Refining a nanobody against a plant TCTP protein

The starting design is a 116-residue nanobody, modelled against a TCTP domain-containing protein from Pentapetalae, a group of flowering plants. All the structures here are computed rather than measured, so every effect on binding should be read as a prediction.

Target sequence: MIVYEDIISGDELLSDSYRCDELFNGCLWEVEGKWVVKGGHIEVDIGANPSAEGGEDDEVVGDEEGIKVVDIVDNFRLQEQPAYDKKQFIAWVKRYIKNLTAKLEGHKADEFKKNVEAATKFLMSKLNDLQFFVGESMHDDGATVMAYYKDGATDPTFLYFAHGLKGVKH

Starting nanobody: QVQLQESGGGLVQAGGSLRLSCVASGRLSSSNRMVWFRQAPGKERKFVAAIRRESISYAESVKGRFTISRDNAKNTVHLQMNSLKPEDTAVYYCHSERMYPPLIYWGKGTQVTVSS

The two are predicted to dock like this:
């Protein structure tokens, strides 16, 4: 299993157990999260109606056998941050690009620089929809993981700056 | 603890309109995602519409006919349903979610029946 760590903070942010699509020549990774049940019945509820846990009577409230969480947020203990307005996001991205470029070498730094403007414009187009997360340590300079819902989706999509991640074999 | 209460369901003829409301009885962040789902008998619960801040989305089957809106001052979300079809018949559920800390609330549902 490969765990993806933030090259700046060392926080664990993702693993290769999640399907990952590349955007902008691999500058962004797009990863589908899922609302999952966390509790004692996860393995035994294969054949049951999934909607029963989400929409019914007393089992929804107090004595529910599990709590729904977003898998990526729960598994990597991501910490939600306040939303950025346009100015704040541009300032963060400029700082992150500078810090990340200083840690990347040669070819990787060139790839990142080549594609990061297009990736940033994409993120800006979704800015009001984005939820922002940092790793467990809440490092000031570390990566920001961004989430939103695609049109019609019931599960969130997560976006990572791929060049900020380092794969570590576990 | 937050409770969600739907209202505005009922029986309507095809081509008619209904307006659903969902009132939250506790404090919700204005950035919580508010969602309408529906469930026809014997079928899975399906997404209808969602609103979070200024972001609105619709299922393809309801685009142009349904409109979601939110009144943050009253902790209320509305679903205006126009040009109703028999296939819109379902229990409509209001849903609120927040990813961190993870909190999910469901309403009890309101029945919508569209007769031909």
């Amino acid at each position: 299993m490969i765990v993806y760590e933030d090259i700046i903070s060392g926080d664990e942010l993702l693993s290769d157990s999640y399907r990952c699509d590349e955007l902008f020549n691999g500058c962004l990774w797009e990863v589908e999260g899922k609302w999952v049940v966390k509790g004692g019945h996860i393995e035994v509820d294969i054949g049951a109606n999934p909607s029963a846990e989400g929409g019914e009577d007393d089992e929804v409230v107090g004595d529910e056998e599990g709590i729904k969480v977003v898998d990526i947020v729960d598994n990597f203990r991501l910490q939600e941050q306040p939303a950025y307005d346009k100015k704040q996001f541009i300032a963060w991205v400029k700082r992150y690009i500078k810090n990340l470029t200083a840690k990347l070498e040669g070819h990787k730094a060139d790839e990142f620089k080549k594609n990061v403007e297009a990736a940033t414009k994409f993120l800006m187009s979704k800015l009001n929809d984005l939820q922002f997360f940092v790793g467990e340590s809440m490092h000031d300079d570390g990566a920001t993981v961004m989430a939103y819902y695609k049109d019609g989706a019931t599960d969130p999509t997560f976006l990572y700056f791929a060049h900020g991640l380092k794969g570590v074999k576990h | 603890q937050v409770q969600l209460q739907e209202s505005g369901g009922g029986l309507v003829q095809a081509g008619g309109s209904l307006r659903l409301s969902c009132v939250a009885s506790g404090r919700l962040s204005s950035s919580n995602r508010m969602v309408w789902f529906r469930q026809a008998p014997g079928k899975e619960r399906k997404f209808v519409a969602a609103i979070r801040r200024e972001s609105i989305s619709y299922a393809e089957s309801v685009k142009g006919r349904f409109t979601i809106s939110r009144d943050n001052a009253k902790n209320t979300v509305h679903l205006q349903m126009n040009s109703l079809k028999p296939e819109d018949t379902a229990v409509y559920y209001c849903h609120s979610e927040r990813m961190y800390p993870p909190l999910i609330y469901w309403g009890k549902g309101t029945q919508v029946t569209v007769s031909s």

Residues are numbered sequentially along each chain, not by an antibody scheme. The nanobody's CDR3 loop lies across the target's strands, with Met99 among the target's Trp35, Val70, Gln131, Phe133 and Pro156. Arg33 of CDR1 and the framework's Phe37, Phe47 and Lys63 meet the target loop running from Tyr149 to Thr154, while CDR2 reaches the target's Asp129 and Gln131. Each variant is compared with the parent sequence, the best design up to that point.

The first variant combines Arg33→His and Met99→Asn. Arg33 rests on the target's Tyr149 and hydrogen-bonds to the backbone of Ala153, and Met99 occupies the largely nonpolar patch around Phe133. Predicted affinity is lower, and the model finds no reliable placement for the nanobody. Both replacements are shorter and may fail to reach their partners, though the two effects cannot be separated.

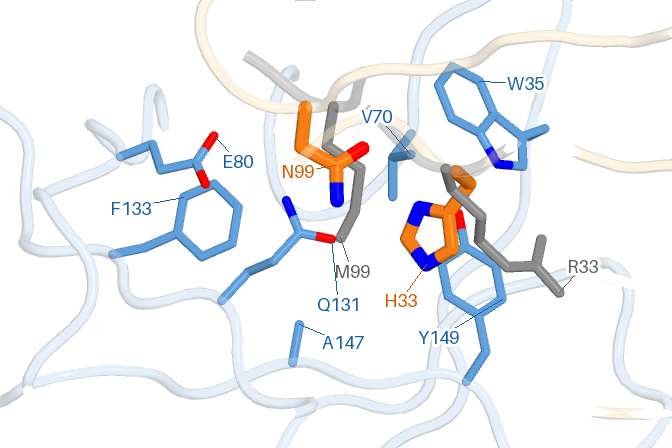
Met99→Asn and Arg33→His laid onto the earlier pose near the target's Trp35, Phe133 and Tyr149, with old side chains in gray, new ones in orange and target residues in blue. Dashes in these pictures mark polar contacts in a single prediction; the discussion ignores those that don't recur across predictions.

Next comes Ile104→Met, at a CDR3 position that lies against the target's Trp35 and Lys68. This variant is expected to be a much stronger binder, and it becomes the parent sequence. Methionine touches the same residues, so the contacts alone do not explain the gain. Its flexible, unbranched chain may fit more closely against the tryptophan ring and the lysine's hydrocarbon stem.

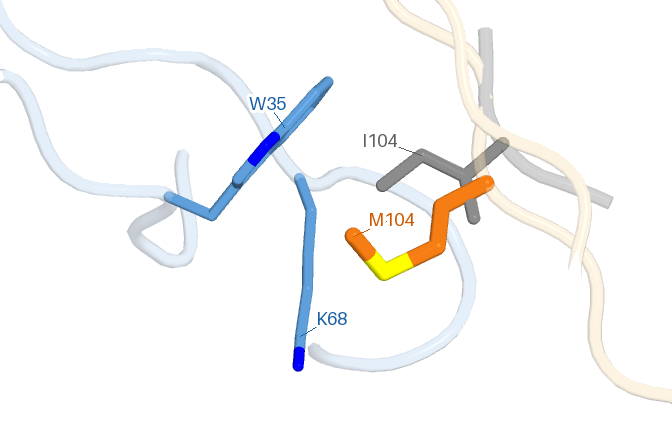
Ile104→Met beside the target's Trp35 and Lys68.

Ser57→Thr alters a CDR2 residue that hydrogen-bonds to the target's Asp151. The variant scores above the parent sequence, and the change is kept. The pose shifts and threonine only grazes Asp151, so the serine's hydrogen bond appears dispensable. The benefit may come from the adjusted pose.

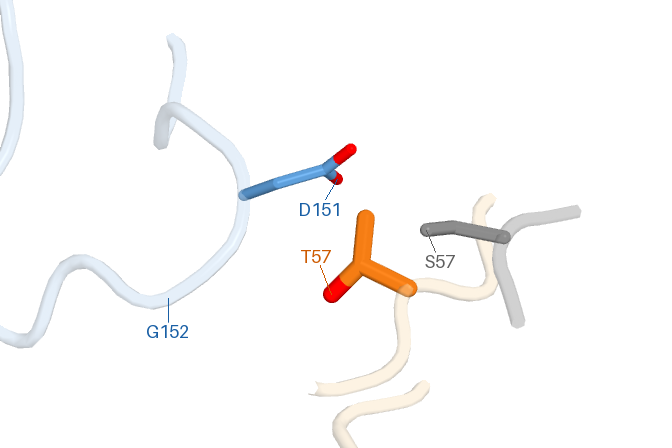
Ser57→Thr near the target's Asp151 and Gly152.

Ser30→Glu and Leu103→Glu add negative charges to CDR1 and CDR3. Ser30 has no consistent partner on the target, and Leu103 just brushes Trp35. The pair is predicted to stabilize the complex, and both are carried forward. The nanobody moves somewhat, but neither glutamate makes a lasting contact, leaving the improvement unexplained.

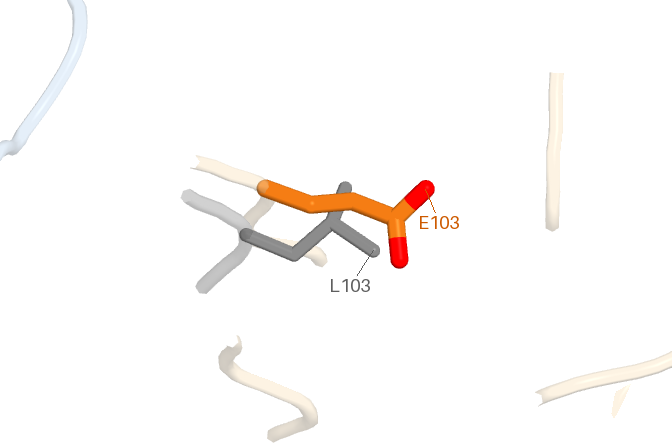
Leu103→Glu, with no target residue close enough to be drawn.

Another variant brings together Arg33→Tyr, Glu54→Met and Tyr58→Phe. Arg33 holds the target's Tyr149 and Ala153, whereas Glu54 and Tyr58 in CDR2 only skim its Asn128 and Asp151. Predicted affinity is far lower, and no trustworthy pose emerges. The arginine is the likeliest loss, since it had the most substantial contacts and a rigid ring cannot copy its reach or charge.

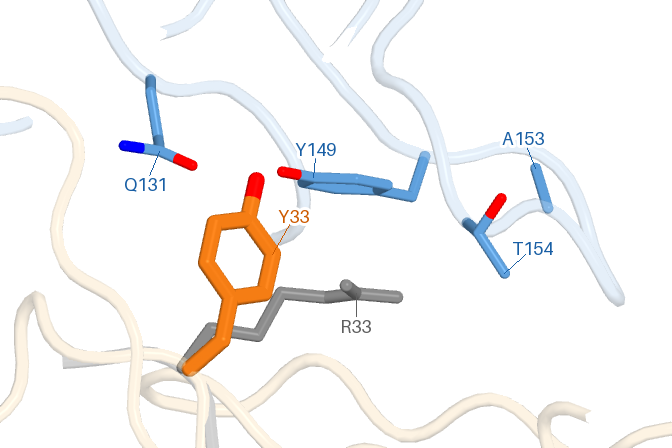
Arg33→Tyr laid onto the earlier pose, with the target's Gln131, Tyr149, Ala153 and Thr154.

Arg33→Leu, Tyr100→His and Met104→Glu change three interface residues at once. Besides Arg33's hold on the target loop, they affect Tyr100, which hydrogen-bonds to the target's Gln79 and lies against Gln79 and Glu80, and Met104, which covers Trp35 and Lys68. The result is far inferior by the score. The nanobody lands in a different pose, with His100 against the target's Tyr4, Asp16, Cys20 and Trp29, Leu33 glancing off His107 and Glu111, and Glu104 unengaged. Probably too little remains to hold it at the original site.

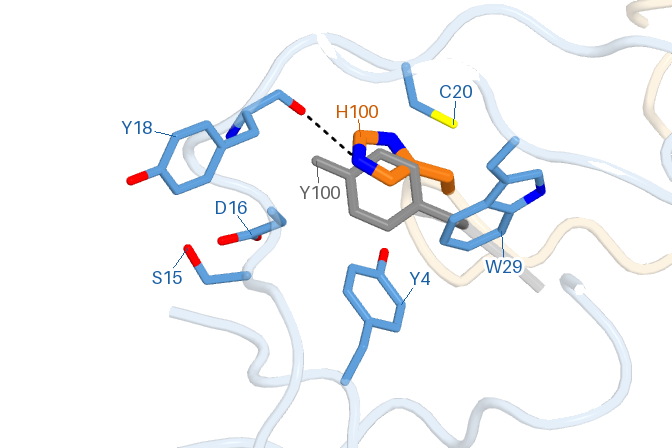
Tyr100→His, with the old binder laid onto the new pose near the target's Tyr4, Asp16, Tyr18, Cys20 and Trp29.

The following variant carries Arg33→Gly, Met99→Gln and Tyr100→Arg, replacing the residues that meet the target's Tyr149, the Phe133 patch and Gln79, respectively. It is expected to be a weaker binder. The nanobody again relocates: Gln99 and Arg100 both touch the target's Trp29, Arg100 forms a salt bridge with Glu22, and Gly33 has no stable contact. These new interactions apparently do not make up for those given up.

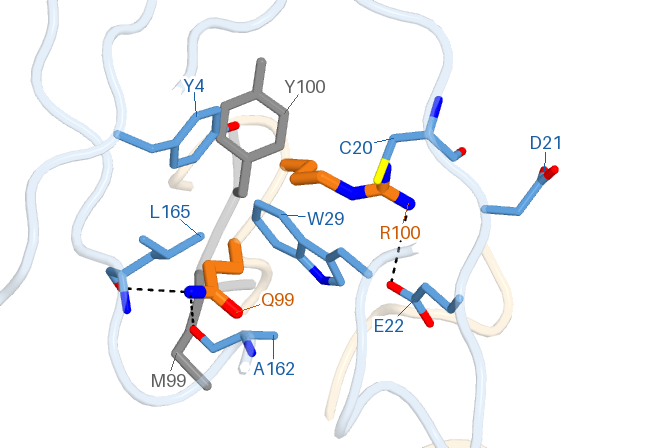
Met99→Gln and Tyr100→Arg, with the old binder laid onto the new pose near the target's Tyr4, Cys20, Glu22 and Trp29.

Arg52→Leu, Thr57→Phe and Met104→Asp span CDR2 and CDR3. In the current parent sequence, Arg52 forms a salt bridge with the target's Glu80 and leans on Gln131, Thr57 now rests on Asp151, and Met104 lies on Trp35 and Lys68. Together the changes are predicted to destabilize the complex greatly. Leu52 reaches Gln131 and Tyr149 but cannot form the salt bridge, and Asp104 keeps only Lys68. Phe57 spreads over Tyr149, Lys150 and Asp151, while the shifted pose costs the framework its contacts with Thr154 and Gly152. Losing the charge pair and the cover on Trp35 plausibly outweighs what is added.

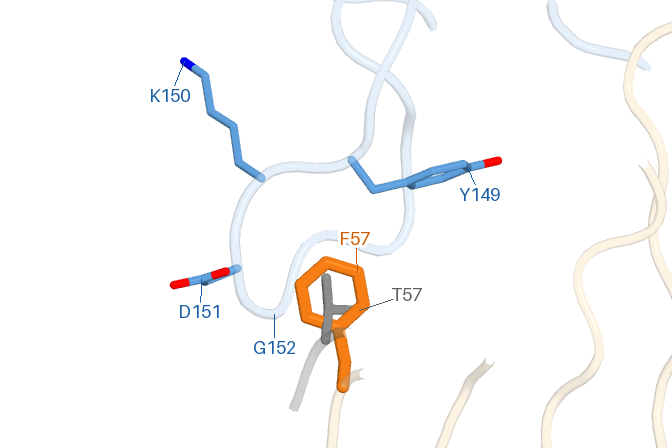
Thr57→Phe against the target's Tyr149, Lys150, Asp151 and Gly152.

Arg33→Met is then paired with Arg98→Phe. Arg33 engages the target's Tyr149 and Ala153, while Arg98 in CDR3 is only marginally in touch with Trp35. This variant scores far below the parent sequence, and its position on the target is uncertain. Methionine offers much of arginine's length without its polar tip, which suggests that length is not enough, although Phe98 could also be responsible.

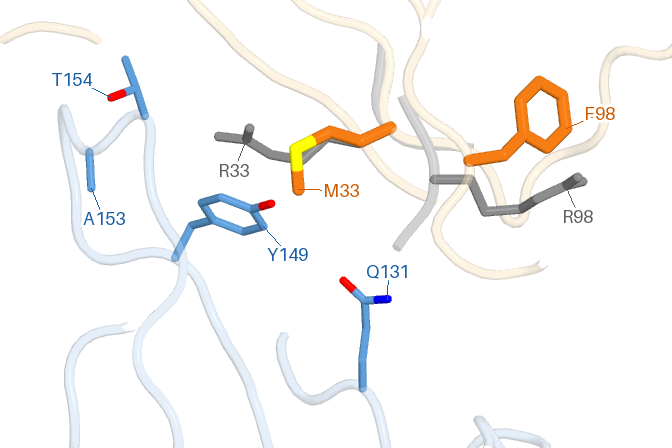
Arg33→Met and Arg98→Phe laid onto the earlier pose, with the target's Gln131, Tyr149, Ala153 and Thr154.

Glu97→Val replaces a CDR3 residue that sits against the target's Trp35 and hydrogen-bonds to Tyr149. Predicted affinity is lower. Valine touches both aromatic residues but cannot make the hydrogen bond. As the pose shifts, Met99 picks up the target's Ala147 and Pro102 picks up Trp35, but Arg33 loses its bond to Ala153, and CDR2 loses packing on Asp129 and Asp151. In this setting, the glutamate seems to help position its neighbours.

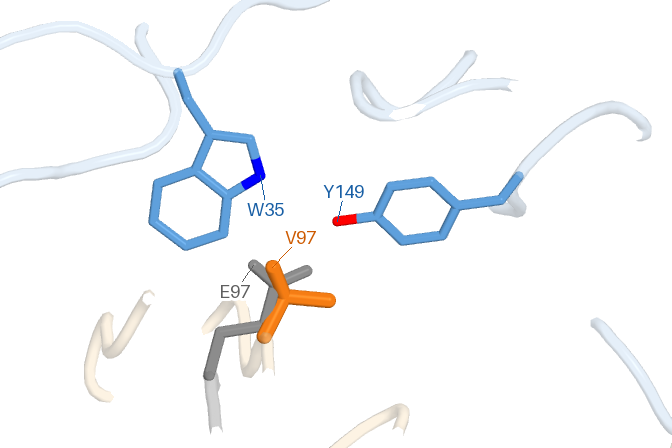
Glu97→Val beside the target's Trp35 and Tyr149.

Arg33→Ile, Arg52→Ser and Glu54→Asp shorten three side chains. The arginines meet the target's Tyr149 and Ala153 on one side and Glu80 and Gln131 on the other, and Glu54 grazes Asn128. The variant is expected to be a much weaker binder, and the model cannot place it with confidence. Removing two long, positively charged side chains from this acidic surface is a plausible cause.

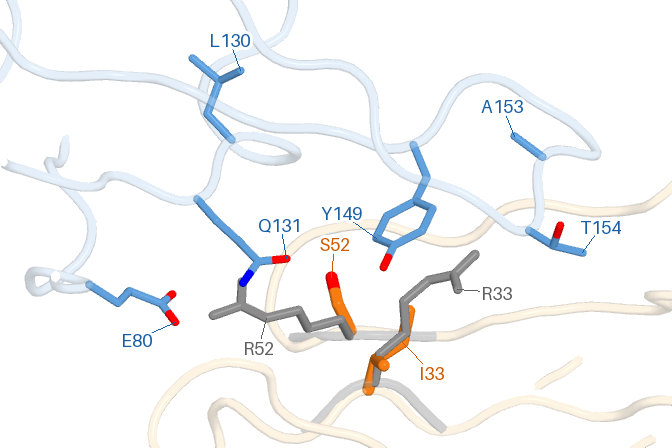
Arg33→Ile and Arg52→Ser laid onto the earlier pose, with the target's Glu80, Gln131, Tyr149 and Ala153.

The next combination is Arg52→Asn, Tyr58→Arg and Tyr100→Phe. Arg52 pairs with the target's Glu80, Tyr58 brushes Asp151, and Tyr100 hydrogen-bonds to Gln79. By the score, it is far inferior to the parent sequence. In a shifted pose, Asn52 hardly reaches Gln131, Arg58 only skims Asp151, and Phe100 stays against Gln79 and Glu80 without the hydrogen bond. Either lost polar interaction could contribute.

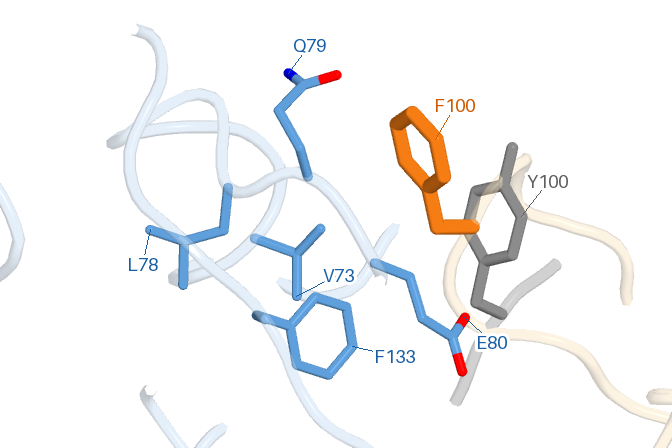
Tyr100→Phe near the target's Val73, Gln79, Glu80 and Phe133.

Glu97→Ile returns to the residue that contacts the target's Trp35 and Tyr149. This single change is predicted to destabilize the complex substantially. Isoleucine touches only Tyr149, and the pose shifts so that Arg33 loses its bond to Ala153, Thr57 leaves Asp151 and Met99 leaves Trp35. Like valine, it lacks the glutamate's hydrogen bond, and its extra carbon may be harder to accommodate.

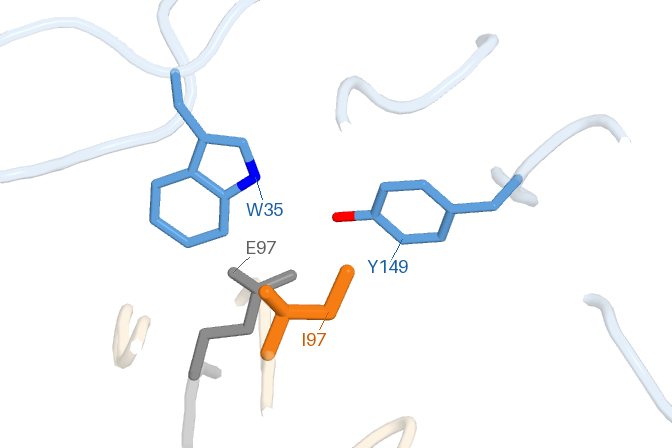
Glu97→Ile with the target's Trp35 and Tyr149.

Met99→Trp puts the largest side chain where methionine nestles among the target's Trp35, Val70, Gln131, Phe133 and Pro156. The variant scores far below the parent sequence and has no dependable pose. Tryptophan is hydrophobic too, so the likely problem is shape: a broad, rigid ring may not fit a space that suits a slender chain.

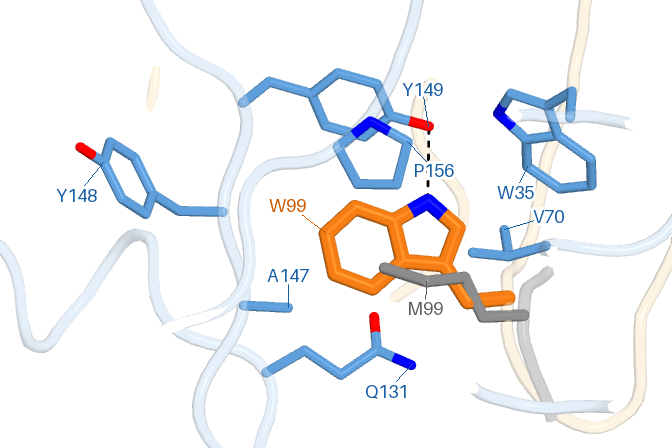
Met99→Trp with the target's Trp35, Val70, Gln131, Tyr149 and Pro156.

Thr57→Arg, Glu97→Val and Tyr100→Val arrive together. Thr57 rests on the target's Asp151, Glu97 touches Trp35 and bonds to Tyr149, and Tyr100 bonds to Gln79 and lies on Glu80. Predicted affinity is higher, and all three changes are kept. Arg57 forms a salt bridge with Asp129 while staying on Asp151, Val97 contacts Trp35 and Tyr149, and Val100 retains Glu80. The nanobody's Phe47, Pro102 and Trp106 gain contacts with Asp151, Trp35 and Thr154, respectively, although Arg33 loses its bond to Ala153 and Met99 leaves Trp35. Since Val97 alone was unfavorable, its companions probably compensate for it or alter how it fits. The salt bridge is an attractive explanation, but no variant isolates it.

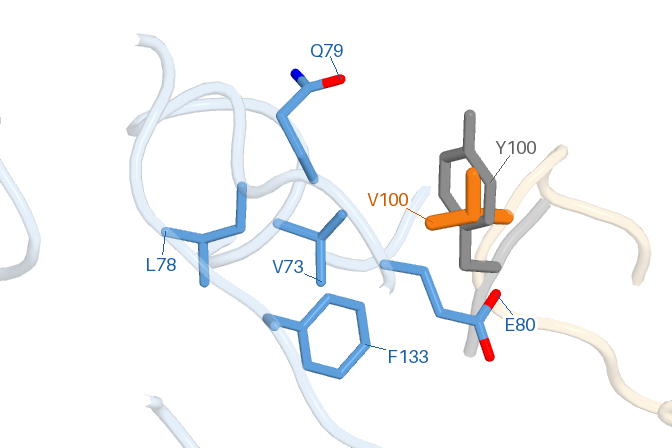
Tyr100→Val near the target's Val73, Gln79, Glu80 and Phe133.

That variant is the best overall, with a confidently modelled interface and far higher predicted affinity than the starting design. It carries Ser30→Glu, Ser57→Arg, Glu97→Val, Tyr100→Val, Leu103→Glu and Ile104→Met.

Final nanobody: QVQLQESGGGLVQAGGSLRLSCVASGRLSESNRMVWFRQAPGKERKFVAAIRRESIRYAESVKGRFTISRDNAKNTVHLQMNSLKPEDTAVYYCHSVRMVPPEMYWGKGTQVTVSS

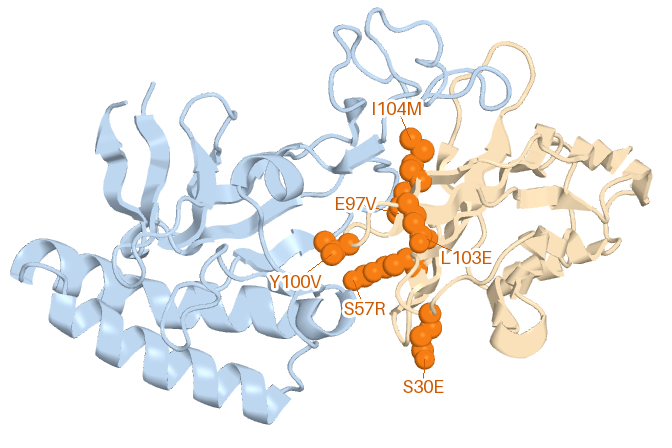
The final complex, with the target in pale blue, the nanobody in pale orange and side chains that differ from the start as orange spheres.

Against this target, the predictions favor flexible nonpolar side chains in CDR3: Met99 on the target's Val70, Phe133 and Pro156, and Met104 on its Trp35, Ile46 and Lys68. Around them they favor arginines, with the nanobody's Arg52 and Arg57 pairing with the target's Glu80 and Asp129, and Arg33 lying on Tyr149. Every variant that replaced Arg33 or Arg52 fared worse, though always with other changes present. The framework's Phe37, Phe47 and Trp106 complete the interface along the target loop from Asp151 to Thr154.

The predictions argue against tryptophan at the nanobody's position 99 and, less directly, against polar residues there or acidic ones at 104. Position 97 depends on its surroundings: glutamate is preferred to valine or isoleucine when changed alone, and valine appears in an improved design only alongside Arg57 and Val100.